# A nanobody against methylated-DNA--protein-cysteine methyltransferase

The starting design is a 122-residue nanobody with no reliably predicted position on its target, the DNA repair protein methylated-DNA--protein-cysteine methyltransferase from the Terrabacteria group. All structures and binding outcomes here are computed, and none has been measured.

Target sequence, possibly one domain of the protein: MIYGHRYESPLGTVCMESDGEALCGLWFADQEEAAAKGADEAAREEETLPVFAQADSWLDAYFTGEEPGPVPKLRLEGTPFRRRVWEILQTIPYGQTVTYGQIARQLAEERGIERMSAQAVGAAVGHNPVSLMMPCHRVVGVGGELTGYAGGIERKAALLALERE

Starting design: EVQLVESGGGLVQPGGSLTLSCAASGSGFRLVFMAWYRQAPGKKRELVAGIASDGDTVYMDSVKGRFTISRDNAKNSVYLQMNSLRAEDTAVYYCAAFVRTRGPRRKFEVYWGQGTLVTVSS

Structure prediction before any mutation:
Amino acid sequence: MIYGHRYESPLGTVCMESDGEALCGLWFADQEEAAAKGADEAAREEETLPVFAQADSWLDAYFTGEEPGPVPKLRLEGTPFRRRVWEILQTIPYGQTVTYGQIARQLAEERGIERMSAQAVGAAVGHNPVSLMMPCHRVVGVGGELTGYAGGIERKAALLALERE
Amino acid sequence: EVQLVESGGGLVQPGGSLTLSCAASGSGFRLVFMAWYRQAPGKKRELVAGIASDGDTVYMDSVKGRFTISRDNAKNSVYLQMNSLRAEDTAVYYCAAFVRTRGPRRKFEVYWGQGTLVTVSS
Repeated sequence: MIYGHRYESPLGTVCMESDGEALCGLWFADQEEAAAKGADEAAREEETLPVFAQADSWLDAYFTGEEPGPVPKLRLEGTPFRRRVWEILQTIPYGQTVTYGQIARQLAEERGIERMSAQAVGAAVGHNPVSLMMPCHRVVGVGGELTGYAGGIERKAALLALERE
Repeated sequence: EVQLVESGGGLVQPGGSLTLSCAASGSGFRLVFMAWYRQAPGKKRELVAGIASDGDTVYMDSVKGRFTISRDNAKNSVYLQMNSLRAEDTAVYYCAAFVRTRGPRRKFEVYWGQGTLVTVSS
């Protein structure tokens, strides 16, 4: 069973999904992919789930400019490569950024290989199913370029500015 | 409370230039990020350019090299210099201010101006 929940943020409506125990998805409602998903989930909302209450509290803290506490339990489906990239995203501190190349270098070192494709890392970052809590907005290009963000480059820019205050 | 006043719109020929300005007024806030958006008839509002408090900028691809965003922190103002204007740049341009309120309930908020029309026509 998949449950849905909405949260009204300063940057627009956030949609969330849960299996009843763990958070499976978090995205901005007007994202291209969310529009396709929204048709499948318009009939579901469950506001009594503890995981959604925890997510709301996390988002409240985040948008007041406080470093939020622990994220809710996550259930992430993906290849081992994607899941490792998403784990690395969770290590990027609030107010800091890393480059796609830095992540690729870390993965290459972990695997004992000479180099890892930054393009493959970028694809995995872009498939992040839980925005904000897995902070893909903190991954930037060389020189700080904002190359893309599933929630829109304007949101990425605003989120990074919020975190630096 | 934050109020935004845009100015500088108007009618201009293709290839021409305009400077848009936006002044933020009010008290109890710190400007985190300021941006210009535009909305053409029948289209969604889209980001044109943005600038953070530390001077970092972002531009949509179609305006890179033609438009320049800048800010004056002392005046709480943002400017958009638009050069080499094209018919497709015709839109209502909106200033947006992304702010953090001061006080015990510090919050991130977004304020919008009322818009200024830019028409590029021969």

Residues are numbered sequentially along each chain, not by an antibody scheme. Every change is in the binder, and each variant is built on the best design so far.

## CDR3 near target P10 and T64

The first variant changes R to P at position 106 and V to N at position 110, neither of which has assignable contacts at the start. Taken together, the changes appear to favor predicted binding, and both are kept. The binder now has a defined pose, with P106 grazing target T64 and N110 grazing target P10. Such light contacts explain little, though proline may help by stiffening CDR3.

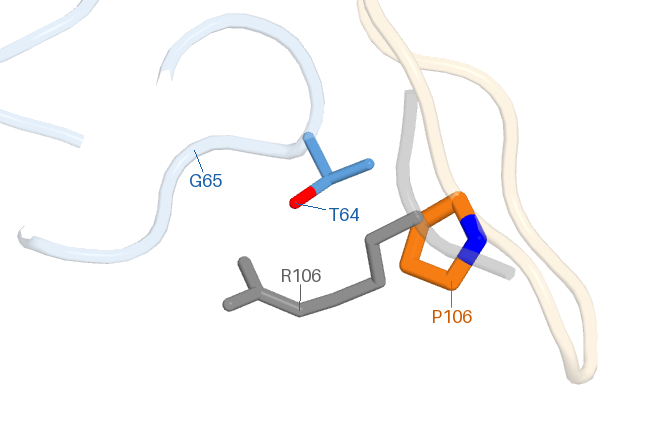
R to P at position 106 beside target T64 and G65, with the old side chain gray, the new one orange and target residues blue. Dashes in these pictures mark polar contacts in a single prediction; a bond that most other predictions lack is treated as absent in the text.

## Target R164 and the surrounding surface

Next come F to Y at position 33 in CDR1 and D to R at position 54 in CDR2. F33 rests on target A157 and A158, and D54 forms a salt bridge with target R164. The binder with these changes is predicted to underperform the best design so far. Its pose becomes uncertain, perhaps because R54 repels the target arginine or the added hydroxyl suits the alanines poorly.

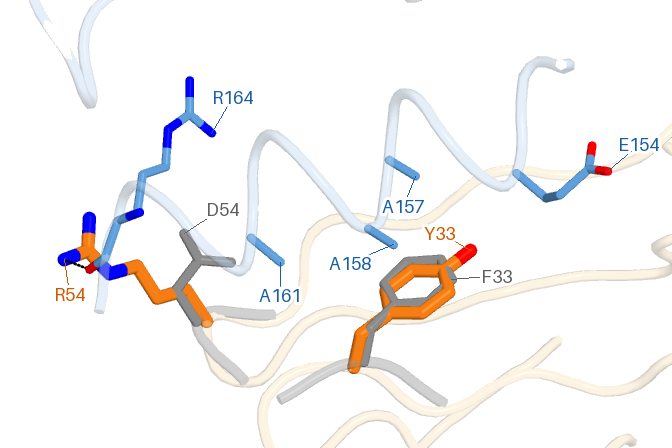
F to Y at position 33 and D to R at position 54, with target A157, A158 and R164.

Another variant changes D to G at position 54, which pairs with target R164, and N to D at position 110, which skims target P10. It is expected to bind far worse. No dependable pose emerges, and either the missing salt bridge or a new charge beside proline could be responsible.

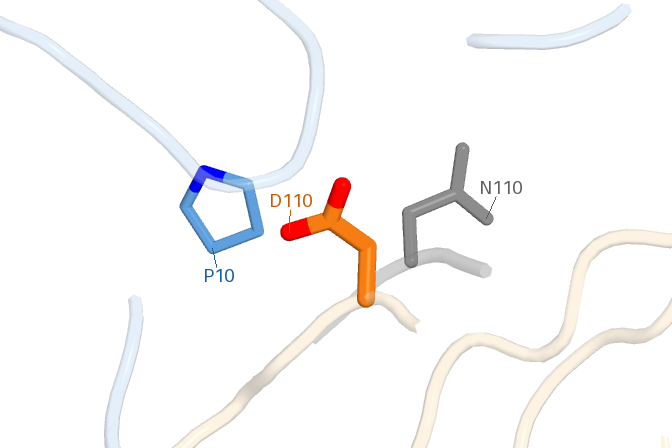
N to D at position 110, with target P10.

R to Y at position 30 and D to A at position 54 replace the salt-bridge partners of target E165 and R164, respectively. If these changes go ahead, the best design so far is predicted to remain the better binder. The variant cannot be placed reliably, plausibly because neutral side chains no longer complement those charges.

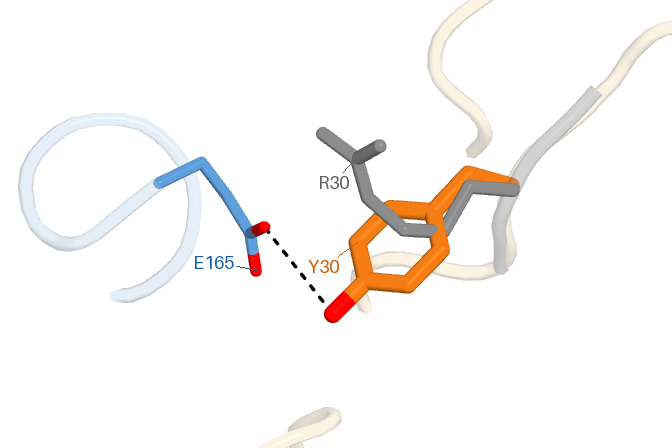
R to Y at position 30, with target E165.

D to S at position 54 comes with F to D at position 98. D54 pairs with target R164, while F98, in CDR3, lies against target P10, L11, A158 and L162. Introduce both and the result is a steep decline in predicted binding, with no settled pose. Burying a carboxylate in that nonpolar patch is probably costly, and serine cannot supply the salt bridge.

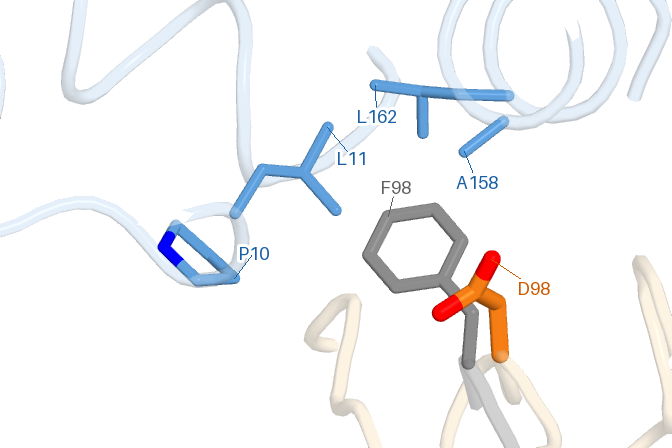
F to D at position 98, with target P10, L11, A158 and L162.

## The target's F63 to E66 stretch and E165

The next changes are S to N at position 53 and F to M at position 108. S53 only brushes target E165. F108 contacts target F63, T64, G65, L162 and E165, and shares a backbone hydrogen bond with that F63. This variant looks like an improvement in predicted binding, and both changes carry forward.

N53 now hydrogen-bonds to target E165, while M108 keeps the backbone bond and the packing on target F63, G65 and L162. Binder R100 also gains contact with target G65 and a salt bridge to target E66. Asparagine's reach may help, and flexible methionine may let CDR3 settle differently.

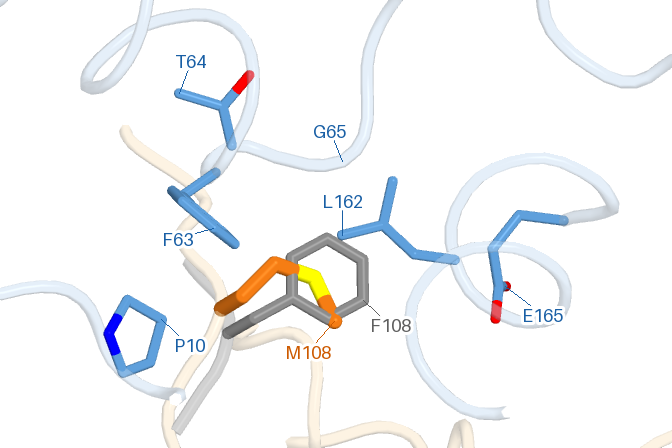
F to M at position 108, with target F63, T64, G65 and L162.

N to Q at position 53 is then paired with R to V at position 100. N53 bonds to target E165, and R100 engages the target through the T64 backbone, G65 and E66. Together, the changes appear to strongly disfavor modelled binding. The pose is unresolved, possibly because valine has neither arginine's reach nor its charge.

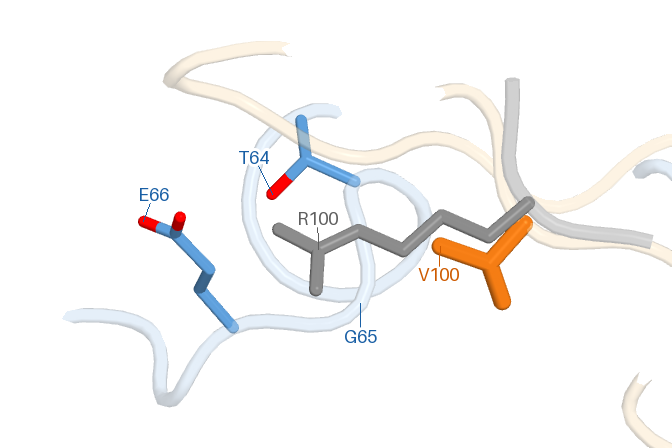
R to V at position 100, laid onto the earlier design's pose, with target T64, G65 and E66.

## Along the target's C-terminal helix

N to Q at position 53 also appears with F to M at position 33. The asparagine bonds to target E165, and the ring covers target A157, A158 and A161. This binder is predicted to fall far short of the best design so far. M33 keeps target A157 and A158 but loses A161, and Q53 finds no lasting partner. A flat ring may cover this alanine surface better, though the lost hydrogen bond could also matter.

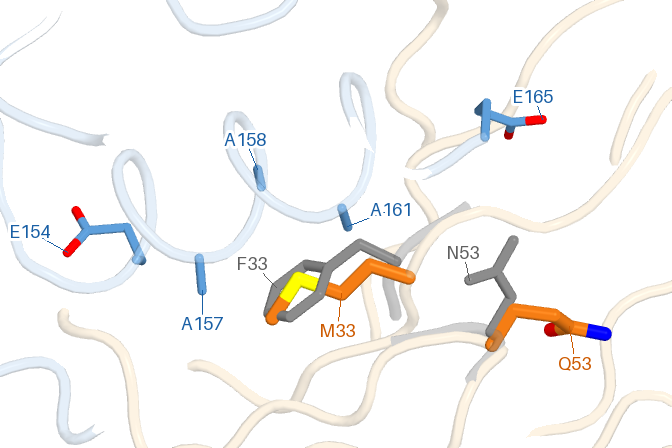
F to M at position 33 and N to Q at position 53, with target A157, A158, A161 and E165.

V to L at position 32 accompanies P to D at position 106. V32 sits against target A161 and E165, and P106 lightly meets target T64. The variant is expected to bind much worse, and it has no clear placement. Leucine may crowd the helix, or losing proline may loosen CDR3.

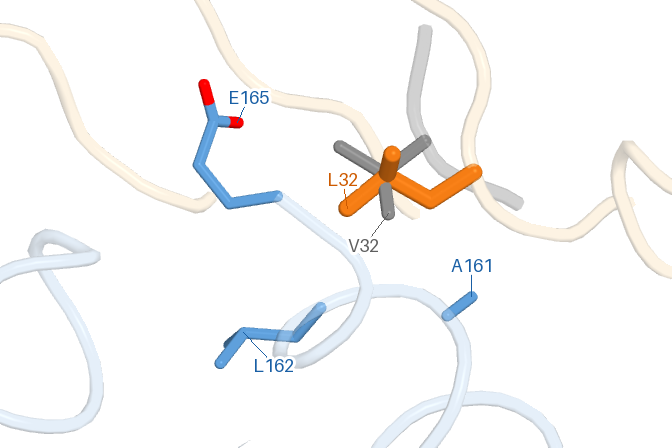
V to L at position 32, with target A161, L162 and E165.

A to E at position 52 and P to T at position 106 alter glancing contacts, the former with target A161 and R164, the latter with target T64. If both go ahead, the best design so far is predicted to be by far the better binder. No firm pose remains. Glutamate may not fit where alanine does, and proline's constraint is again missing.

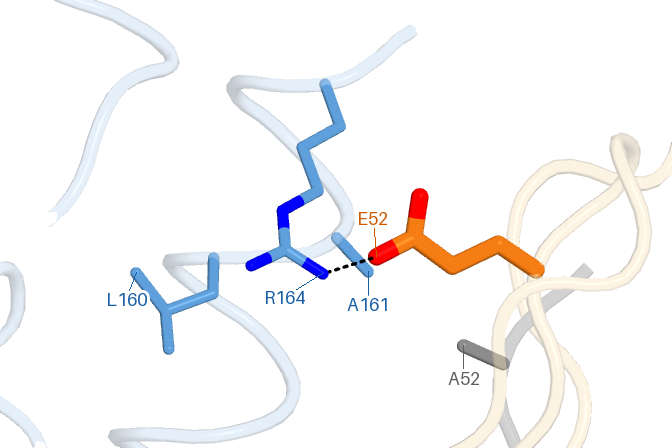
A to E at position 52, with target L160, A161 and R164.

In CDR2, D to E at position 56 joins V to T at position 58. D56 forms a salt bridge with target R164, and V58 packs against target L146 and A157. Introduce these and computed binding declines. E56 hardly meets target R164, and T58 only skims target L146, I153 and A157. The longer acid probably aligns less well, and threonine brings a hydroxyl to a nonpolar surface.

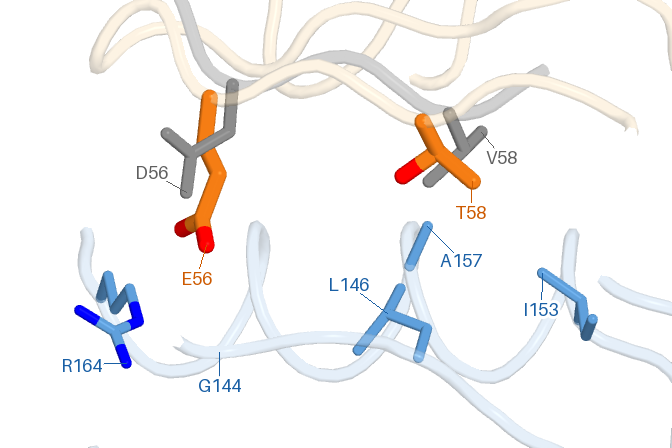
D to E at position 56 and V to T at position 58, with target L146, I153, A157 and R164.

## CDR1, CDR2 and CDR3 across the site

V to K at position 32 comes with M to I at position 108. V32 touches target A161 and E165, while M108 touches target F63, G65 and L162. In the predictions, this variant looks like a large step backward.

K32 contacts target L162, bonds to the target R164 backbone and forms a salt bridge with target E165. I108 keeps methionine's contacts, backbone bond included, and adds target P10, which binder F98 loses. These contacts do not readily explain so large a drop.

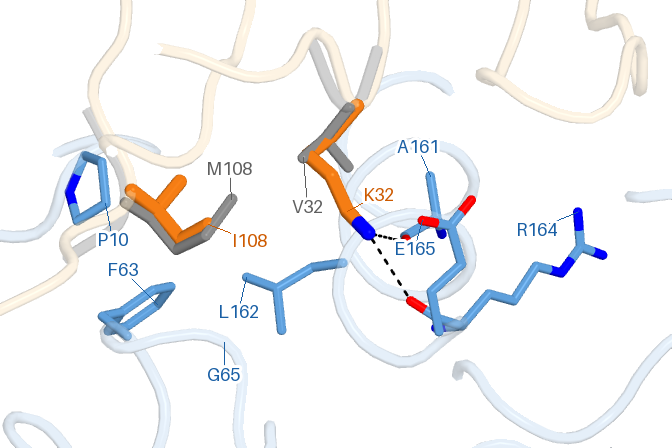
V to K at position 32 and M to I at position 108, with target P10, F63, L162, R164 and E165.

Next are R to Y at position 30 and R to D at position 100. R30 pairs with target E165, and R100 reaches target T64, G65 and E66. Taken as a pair, the changes appear to disfavor predicted binding heavily. The binder has no trustworthy pose, probably because these target acids lose their partners and D100 adds a like charge.

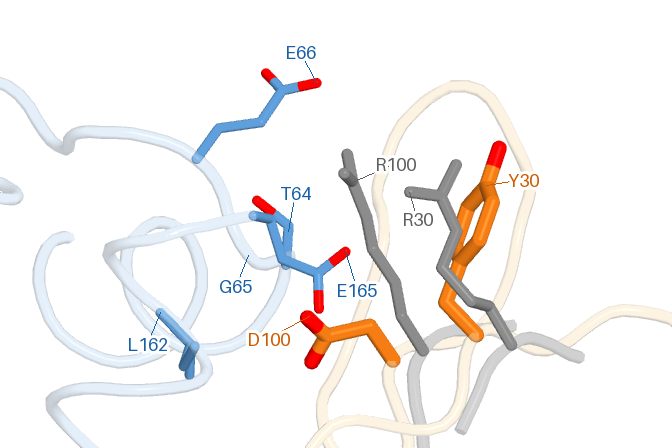
R to Y at position 30 and R to D at position 100, laid onto the earlier design's pose, with target T64, E66 and E165.

N to Q at position 53 is now combined with F to L at position 98. N53 bonds to target E165, and F98 lies against target P10, L11, F63, A158 and L162. The binder with these changes is predicted to outbind the best design so far, and both are kept.

Q53 bonds to target E165 and the target A161 backbone, while L98 retains only target P10 and L11. Binder V32 gains target L162, but binder Y37 and V58 lose target E154 and L146, respectively. Since Q53 fares poorly in its other pairings, the smaller leucine may permit a shift that suits glutamine, though neither change is tested alone.

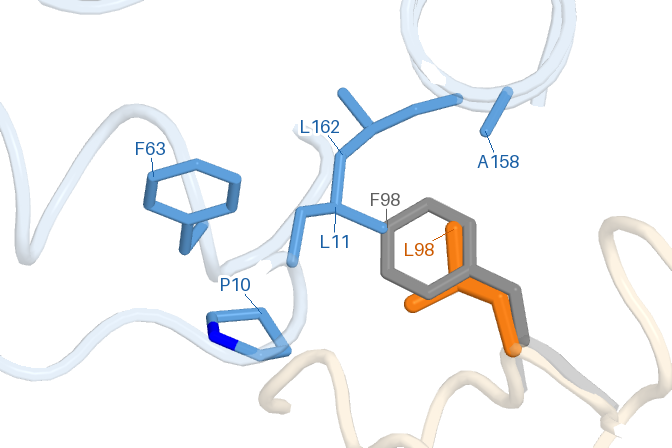
F to L at position 98, with target P10, L11, F63, A158 and L162.

R to Q at position 100 is paired with N to V at position 110. R100 engages target T64, G65 and E66, and N110 now rests on target P10. The variant is expected to bind far worse, and its placement is uncertain. Glutamine cannot form the salt bridge, and the return to the starting valine may also contribute.

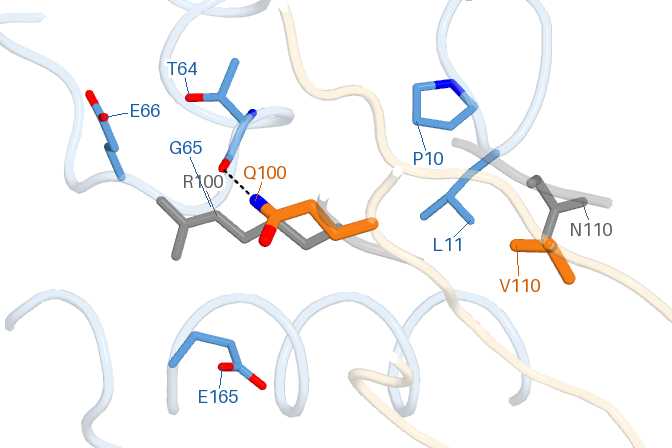
R to Q at position 100 and N to V at position 110, with target P10, T64, G65 and E66.

## The whole interface

The best design overall differs from the start by Q53, L98, P106, M108 and N110. It is predicted to bind far better than the start, with moderate confidence in the modelled interface.

Final design: EVQLVESGGGLVQPGGSLTLSCAASGSGFRLVFMAWYRQAPGKKRELVAGIAQDGDTVYMDSVKGRFTISRDNAKNSVYLQMNSLRAEDTAVYYCAALVRTRGPRPKMENYWGQGTLVTVSS

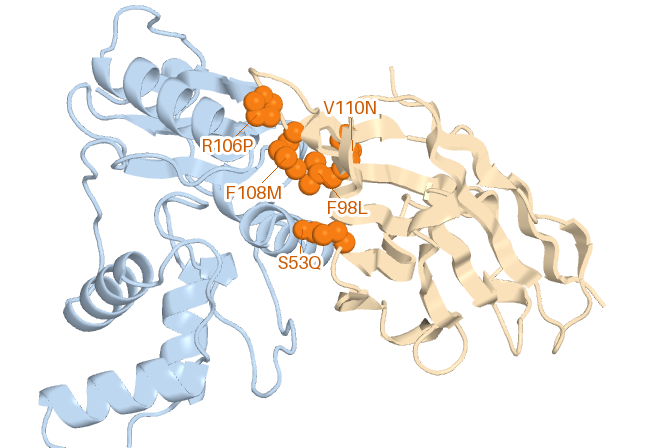
The final complex, with the target pale blue, the binder pale orange and side chains that differ from the start as orange spheres.

The predictions favor nonpolar side chains on the target's nonpolar surface. Binder V32, F33 and V58 cover the target helix from I153 to L162, and binder L98 meets target P10 and L11. Binder M108 packs on target P10, F63, T64 and L162 and bonds to the F63 backbone. They also favor matched polar partners: binder D54 and D56 for target R164, binder R30 and Q53 for target E165, and binder R100 for target E66. Proline at binder position 106 and asparagine at 110 are favored for less clear reasons.

Because the changes come in pairs, individual effects remain inferences. The predictions argue against neutralizing or reversing the salt-bridging residues, putting polar groups at binder positions 58 or 98, replacing phenylalanine at 33, and enlarging the side chains at 32, 52 or 56.